A tryptophan, the only one in its chain, stood on a helix among the methionines and aromatic residues of the binding site. It belonged to the target, an HPt domain-containing protein from an Alphaproteobacteria bacterium, and the binder was a nanobody (VHH). All the structures and changes in binding described here came from a computational model, and none was observed in an experiment.

The target sequence, possibly a single domain of the protein: MNDGNGKTADGPGAQIFSPPNSVRQKVTGSGGPTPEMLAKADAAIKKMTEDYPSWAINEVDRLGELIQLEADDQKGDQERLKEAYKLSHDMRGQGGSFGYPMITGVAGSFCNFVNSLDAIDGKAVDILQAHVKAMRAVLQNRIAGDGGPIGAKILDGLNKAVAKYAASKG

The starting nanobody: QVQLQESGGGLVQAGGSLRLSCVASGRTSSNMYWVWFRQAPGKERKFVAAILFRLSSSAESVKGRFTISRDNAKNTVHLQMNSLKPEDTAVYYCHSVNREEKTDYWGKGTQVTVSS

Folding the sequences together gives this model.
């Protein structure tokens, strides 16, 4: 089909086409999109998907920079953490779309942890750095999918570290 | 349901610029991808550019001249077209795909005419 959208249109050759703004394919003939047109859109997305790990590593590097906090710049630290939250939230939304649910999971944990902090200390920074290292490893090694037993161990370790930190505050 | 409406087409001299917009109404999601296609008279519809999140891809024939961008707050996708040539004359169509729901949407198209 058009790679996830209903039946293939029957249109032969090139067509002049005024498609309706609808979810479903129009009745056959000259009215609907051709399989070749839909395949070109899918090819563009596939190329973006193949490029995602190289692109996303730069975002992970940016996260790593944002969490390098300065003891004598509390206002700057808060601004960097706000940006880190926004970036990790975006990465959480992206991972699954590009075939990297491990990124969704780790970025989600990062995002939730940053959002839970009233103030940041060295232990919190260590935990954030562990998340960054996990995301970098997933992308550098192109660990698509859920990462299997290794992926589960990574997420469990991060969850335990976050839980231990929360308990120490309370 | 999502409905797409293109705007910004018109008549422009070669070397000029136009900015197309595609406004989506209805429920959209951030993981939908967006595509511009164009169809010259008597020709098949051709891919122009696509965007998903911050990643984009363009046809070689428009690379460097056309830029696709997305404004999630306004549910709008833009195609900035610079250094226009008569060969760019076509109806430009906005296309959106939700890969999770396996649905897609098309706009009605907007005419771009580039005079020599």
């Amino acid at each position: 089909m058009n790679d996830g959208n209903g039946k293939t249109a029957d249109g032969p050759g090139a067509q002049i086409f005024s498609p309706p703004n609808s979810v479903r394919q129009k009745v056959t003939g000259s009215g609907g999109p051709t399989p070749e047109m839909l395949a070109k859109a899918d090819a563009a997305i596939k190329k973006m998907t193949e490029d995602y790990p190289s692109w996303a590593i730069n975002e992970v590097d940016r996260l790593g920079e944002l969490i390098q906090l300065e003891a004598d710049d509390q206002k700057g630290d808060q601004e960097r953490l706000k940006e880190a939250y926004k970036l990790s939230h975006d990465m959480r939304g992206q991972g699954g779309s590009f075939g990297y649910p491990m990124i969704t999971g780790v970025a989600g944990s990062f995002c939730n942890f940053v959002n839970s902090l009233d103030a940041i200390d060295g232990k919190a920074v260590d935990i954030l750095q562990a998340h960054v290292k996990a995301m970098r490893a997933v992308l550098q090694n192109r660990i698509a999918g859920d990462g299997g037993p290794i992926g589960a161990k990574i997420l469990d370790g991060l969850n335990k570290a976050v839980a231990k930190y929360a308990a120490s505050k309370g | 349901q999502v409905q797409l409406q293109e705007s910004g087409g018109g008549l422009v001299q070669a070397g000029g610029s136009l900015r197309l917009s595609c406004v989506a109404s209805g429920r959209t999601s951030s993981n939908m991808y967006w595509v511009w296609f164009r169809q010259a008279p008597g020709k098949e519809r051709k891919f122009v550019a696509a965007i998903l999140f911050r990643l984009s891809s363009s046809a070689e024939s428009v690379k460097g001249r056309f830029t696709i961008s997305r404004d999630n707050a306004k549910n709008t996708v833009h195609l900035q077209m610079n250094s226009l040539k008569p060969e760019d004359t076509a109806v430009y169509y906005c296309h959106s795909v939700n890969r999770e729901e396996k649905t897609d949407y098309w706009g009605k198209g907007t005419q771009v005419t580039v005079s020599s």

Residues were numbered sequentially along each chain, without any antibody numbering scheme. Each mutant was made from the reference, meaning the best design up to that point, and was compared with it. In the starting model, the binder's CDR2 loop lay against the target's Met48, Trp55 and Phe98, while its framework residues Phe37, Arg45 and Trp106 gathered around the target's Met37.

The first mutant, S56F, replaced a CDR2 serine that only grazed the target's Met48. By the score it was about level with the reference, which stayed in place. The binder shifted, but the phenylalanine made the same glancing contact as the serine. The added hydrophobic surface apparently found little to cover.

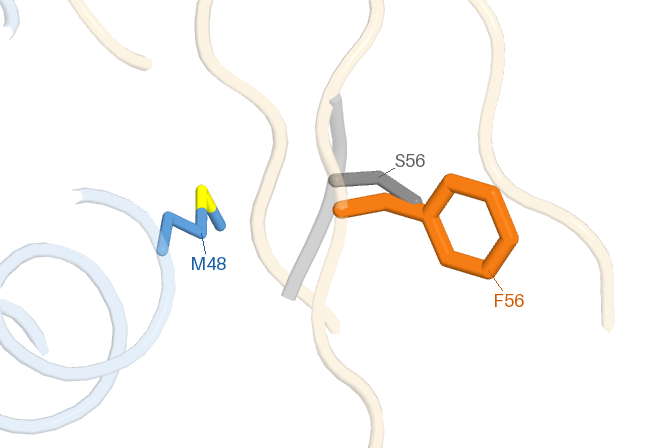
The binder's S56F substitution beside the target's Met48, with the old side chain in gray, the new one in orange and the target in blue. Dashes in these pictures mark polar contacts in a single prediction; some don't hold up in repeat predictions, and the text doesn't count them.

S56L put leucine in place of the same serine at the edge of the target's Met48. The predicted effect was strongly negative, and the model could no longer place the binder reliably. Size alone was an unlikely cause, because the larger phenylalanine had been tolerated. A branched side chain may have fitted less easily than a flat ring, but the contacts did not explain the difference.

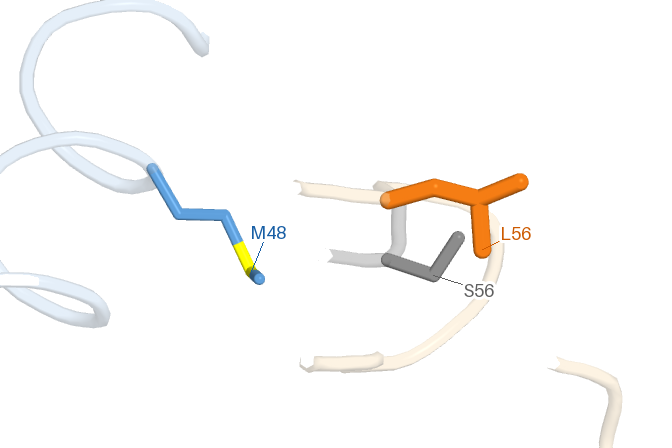
The binder's S56L substitution, shown with the target's Met48.

Y33F/D104G changed two loops. The binder's Tyr33, in CDR1, had hydrogen-bonded to the target's Asp42 and rested on Ile45, while its Asp104, in CDR3, had brushed the target's Val23 and Leu38. This mutant was inferior by the score. In a shifted pose, Phe33 lay against the target's Ala41, Ile45 and Met48, Gly104 skimmed Gln25 through Val27, and the binder's Val35 lost its contact with Ala41. Either the resettled ring or a more flexible CDR3 could have been responsible, and the two could not be separated.

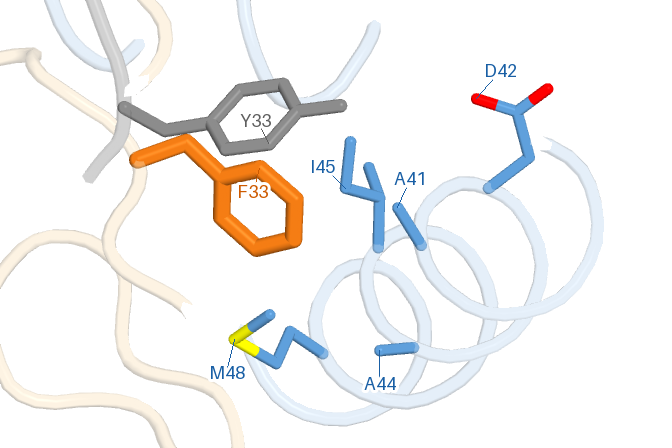
The binder's Y33F substitution among the target's Ala41, Asp42, Ala44, Ile45 and Met48.

R99Y exchanged a CDR3 arginine that had formed a hydrogen bond to the backbone of the target's Ser97. The result was far inferior by the score, and no dependable binding arrangement emerged. Arginine carries hydrogen-bond donors at the end of a long, flexible chain, and a rigid tyrosine probably could not reach the backbone in the same way.

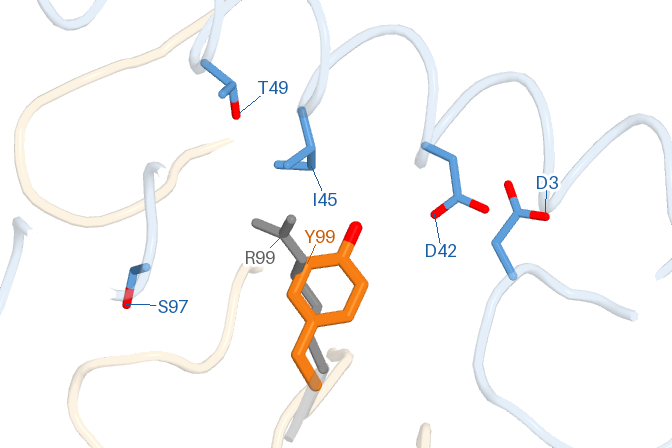
The binder's R99Y substitution, laid onto the earlier design's pose, with the target's Asp3, Asp42, Ile45, Thr49 and Ser97.

In L52P, proline replaced a CDR2 leucine seated against the target's Ile45 and Phe98. A large negative effect was predicted, and the binder's position became uncertain. Proline has a shorter reach than leucine and also restricts the backbone, so it may have both removed a hydrophobic contact and distorted the loop.

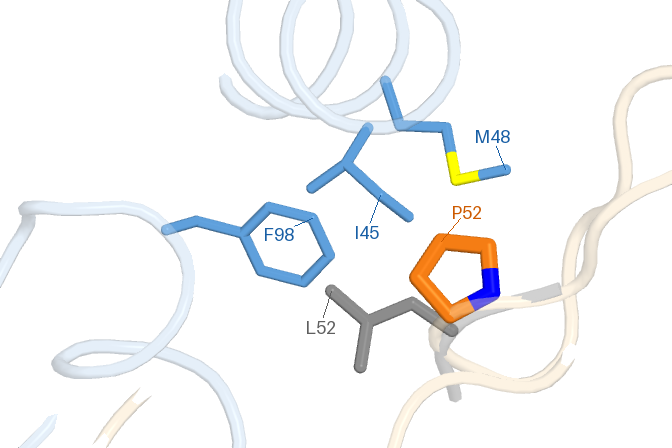
The binder's L52P substitution, overlaid on the earlier design's pose, near the target's Ile45, Met48 and Phe98.

L52V substituted valine for that leucine next to the target's Ile45 and Phe98. The predicted effect was negative, though less so than with proline, and again the model settled on no trustworthy pose. Since valine is hydrophobic too, the position seemed to depend on leucine's length or shape as well as its nonpolar character.

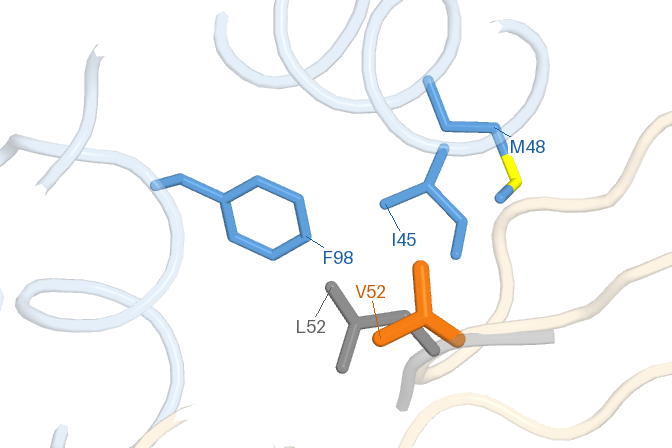
The binder's L52V substitution with the target's Ile45, Met48 and Phe98.

H95M altered the base of CDR3, where the histidine had made only faint contact with the target's Leu38. The mutant was superior by the score and became the reference. Met95 nestled against the target's Pro33 and Leu38. As the pose adjusted, the binder's Arg45 gained a hydrogen bond to the backbone of the target's Gly32, and its Trp106 came to rest on Gly31 and Gly32. A flexible, nonpolar methionine probably suited the proline and leucine surface better than a polar ring had.

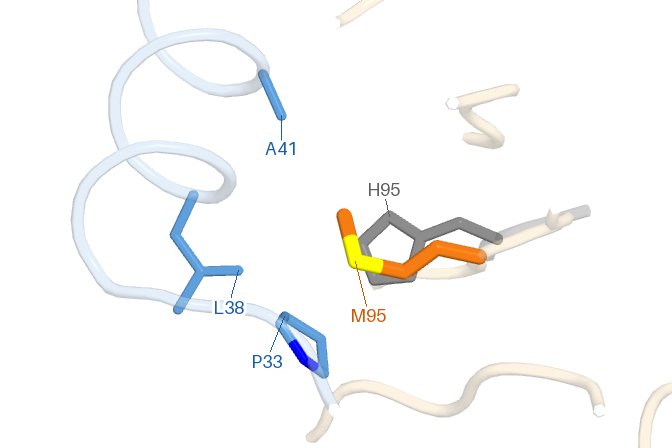
The binder's H95M substitution facing the target's Pro33, Leu38 and Ala41.

A50F/L55Y/Y105D combined three substitutions. The binder's Ala50 had lightly touched the target's Ala44 and Met48, its Leu55 had sat among the target's Met48, Tyr52, Trp55 and Phe98, and its Tyr105 had lacked a consistent partner. By the score this mutant was markedly inferior, and it could not be placed with confidence. Two added rings may have crowded the CDR2 interface, although the new charge in CDR3 could also have contributed.

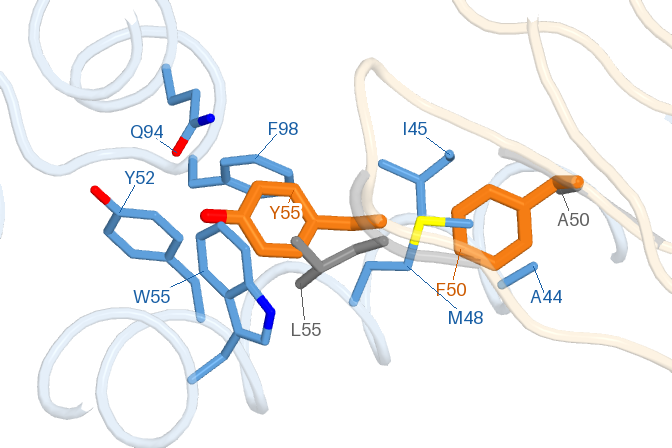
The binder's L55Y and A50F substitutions, laid onto the earlier design's pose, with target residues including Ala44, Met48, Tyr52, Trp55 and Phe98.

Y33V replaced the CDR1 tyrosine, which in this reference contacted the target's Ala41 and Ile45 and hydrogen-bonded to Asp42. The predicted effect was positive, and the substitution was carried forward with H95M. Val33 kept only the contact with Ile45, but the interface rearranged around it. The binder's Leu52 moved from the target's Ile45 to Met48, its Arg99 reached Ile45, and its Phe37 reached Lys40. Meanwhile, its Arg45 lost the bond to Gly32 and its Ser57 drew back from Met48.

The hydrogen bond to the target's Asp42 was therefore dispensable. A compact hydrophobic residue may have let its neighbors settle in a way that neither tyrosine nor phenylalanine allowed.

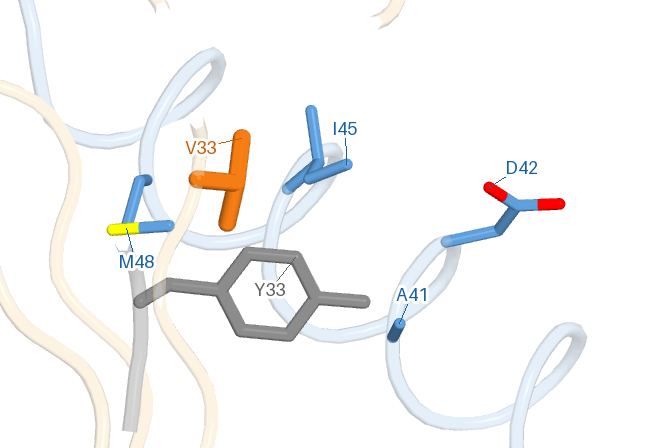
The binder's Y33V substitution beside the target's Ala41, Asp42, Ile45 and Met48.

V33A/F53Y shortened that valine on the target's Ile45 and added a hydroxyl to the binder's Phe53, which had lain across the target's Gly93, Gln94, Ser97 and Phe98. The pair proved inferior by the score. The pose moved, and Ala33 still met Ile45, but Tyr53 retained only Gln94 and Phe98. Alanine may have covered too little surface, or the hydroxyl may have displaced the ring.

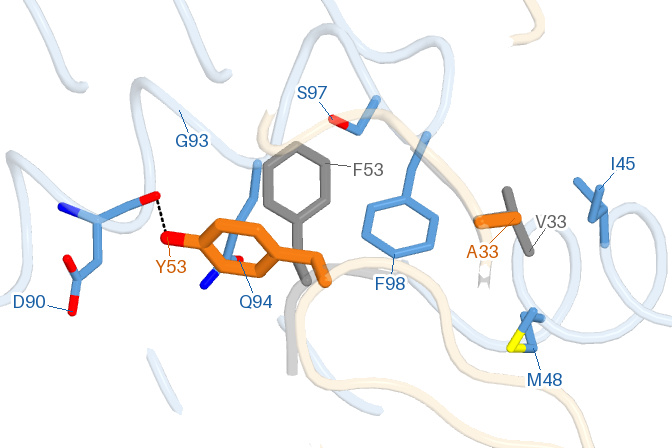
The binder's F53Y and V33A substitutions with target residues including Ile45, Gly93, Gln94, Ser97 and Phe98.

V33A/R54K/L55G made the same change opposite the target's Ile45, together with two in CDR2. The binder's Arg54 had leaned on the target's Trp55 and formed salt bridges with Glu59 and Asp90. Its Leu55 had contacted the target's Met48, Asp51, Tyr52, Trp55 and Phe98. Here the predicted effect was large and negative. In the shifted complex, Ala33 stayed on Ile45, Lys54 touched Trp55 and Glu59 without a salt bridge, and Gly55 scarcely reached Met48 and Trp55. Removing leucine from the hydrophobic cluster was a plausible cause, though it was not tested alone.

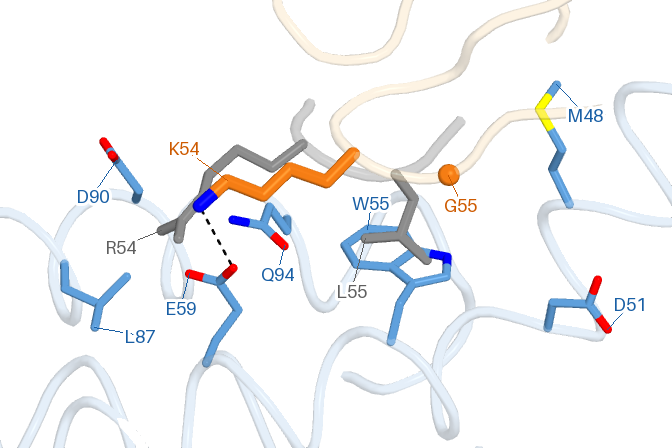
The binder's R54K and L55G substitutions with target residues including Met48, Asp51, Trp55, Glu59 and Asp90.

S57D/V97I involved a CDR2 serine loosely adjacent to the target's Ala44, Lys47 and Met48, and a CDR3 valine with no persistent target contact. This mutant was superior by the score and took over as the reference. Asp57 lay against Lys47, and Ile97 grazed the target's Ala41. With the change in pose, the binder's Arg45 recovered its bond to the Gly32 backbone, while its Asp104 loosened from Leu38. A negative charge near a lysine was chemically reasonable, but no salt bridge was modelled, and the gain belonged to the pair.

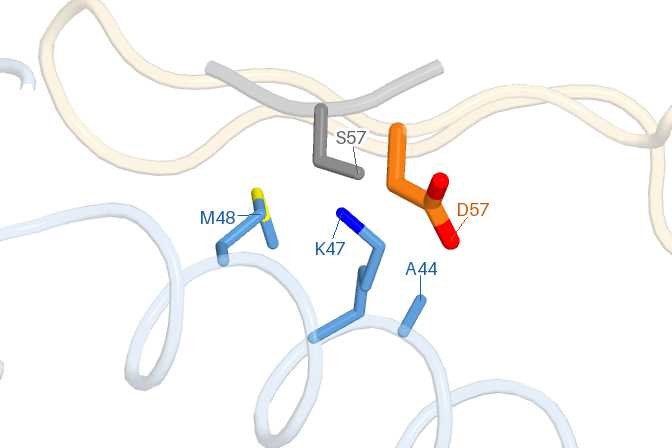
The binder's S57D substitution near the target's Ala44, Lys47 and Met48.

L52N/D57H/R99Y replaced the binder's Leu52, then on the target's Met48 and Phe98, and its Asp57, on Lys47. It also replaced Arg99, which touched the target's Ile45 and bonded to the Ser97 backbone. The predicted effect was sharply negative. Yet Asn52 kept leucine's partners and hydrogen-bonded to Ser97, His57 contacted Ala44, Lys47 and Met48, and Tyr99 bonded to Asp42 while resting on Ile45. Elsewhere, the binder's Phe47 left the target's Lys40 and its Met95 left Pro33.

New hydrogen bonds thus did not guarantee a better design. Burying a polar amide against hydrophobic residues may have been costly, and R99Y had already been unfavorable alone.

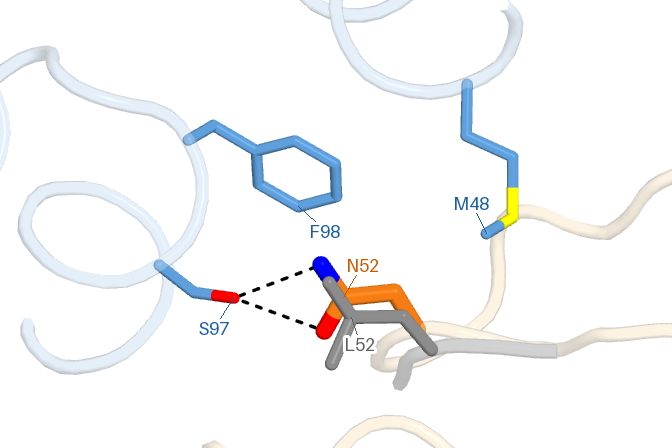
The binder's L52N substitution with the target's Met48, Ser97 and Phe98.

N31S/R54P/D104H changed all three CDRs. The binder's Asn31 had brushed the target's Ser97, and its Arg54 had rested on Trp55 with a salt bridge to Glu59. Its Asp104 had skirted the target's Val23 through Gln25, Pro33 and Leu38. The combination had a positive predicted effect and became the reference. Ser31 closed on Ser97, Pro54 fitted against Trp55, Gln94 and Phe98, and His104 met Gly6, Pro33 and Leu38. In the new pose, the binder's Phe53 gave up Gln94, Ser97 and Phe98. Closer packing may have outweighed the lost salt bridge, although no single substitution could be credited.

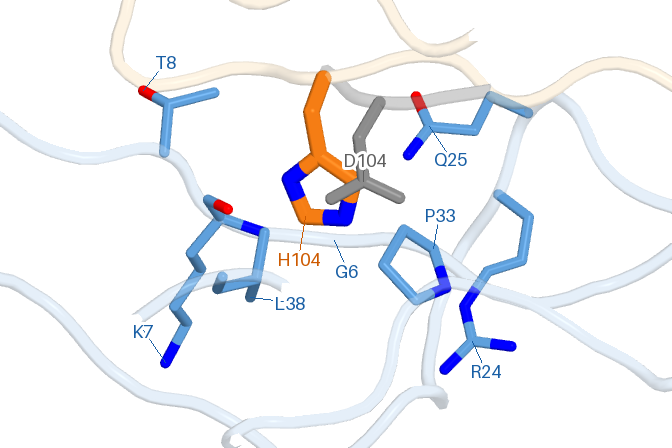
The binder's D104H substitution among target residues including Gly6, Thr8, Gln25, Pro33 and Leu38.

S30R lengthened a CDR1 serine that had made marginal contact with the target's Ser97. The predicted effect was essentially neutral, so the reference was retained. The pose shifted and Arg30 reached the target's Gly93, but it formed no salt bridge, and this peripheral contact seemed to add little.

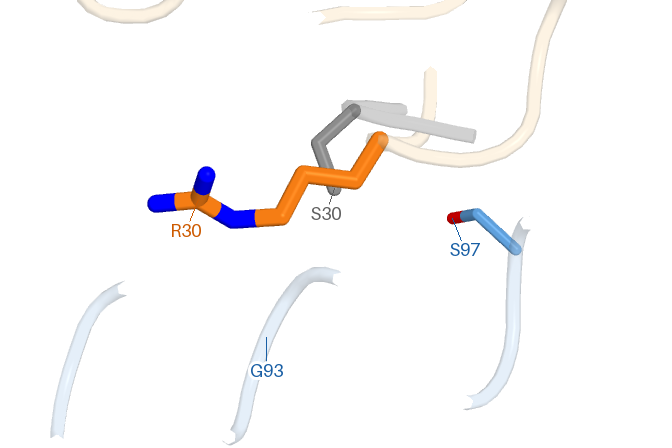
The binder's S30R substitution beside the target's Gly93 and Ser97.

The best design overall carried N31S/Y33V/R54P/S57D/H95M/V97I/D104H. It was far superior to the starting nanobody by the score, and its interface was predicted with confidence.

Its sequence: QVQLQESGGGLVQAGGSLRLSCVASGRTSSSMVWVWFRQAPGKERKFVAAILFPLSDSAESVKGRFTISRDNAKNTVHLQMNSLKPEDTAVYYCMSINREEKTHYWGKGTQVTVSS

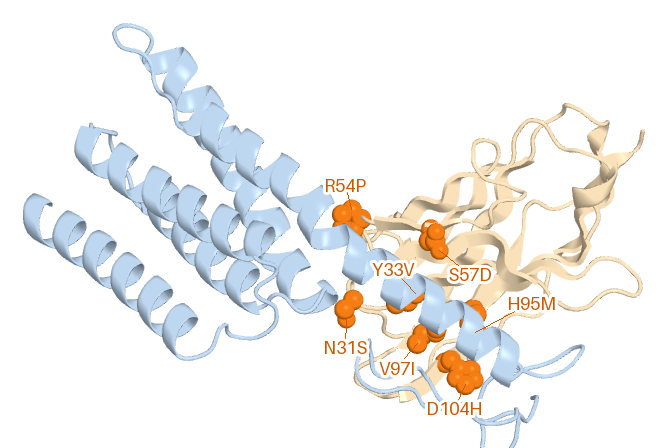
The whole final complex, with the target in pale blue, the binder in pale orange and the side chains that differ from the start as orange spheres.

Taken together, the predictions favored a hydrophobic CDR2 against the target's Met48, Trp55 and Phe98, with leucines at binder positions 52 and 55 and proline accepted at 54. They favored a compact valine at binder position 33 on the target's Ile45, and arginine at 99 reaching the Ser97 backbone. At a second patch, spanning the target's Gly31 to Leu38, they favored methionine at binder position 95, alongside the framework's Phe37, Arg45 and Trp106. The binder's Ser31, Asp57, Ile97 and His104 were supported only in combinations. In the final model, CDR3 also held the target's N-terminal loop through backbone hydrogen bonds to Thr8 and a salt bridge from the binder's Lys102 to Asp10.

The predictions argued against valine or proline at binder position 52, leucine at 56 and tyrosine at 99. Less directly, because these came with other substitutions, they disfavored asparagine at 52, glycine at 55, added rings at 50 and 55, and phenylalanine or alanine at 33. Nonpolar side chains of fitting size and shape appeared to matter more for predicted binding than extra bulk or extra hydrogen bonds.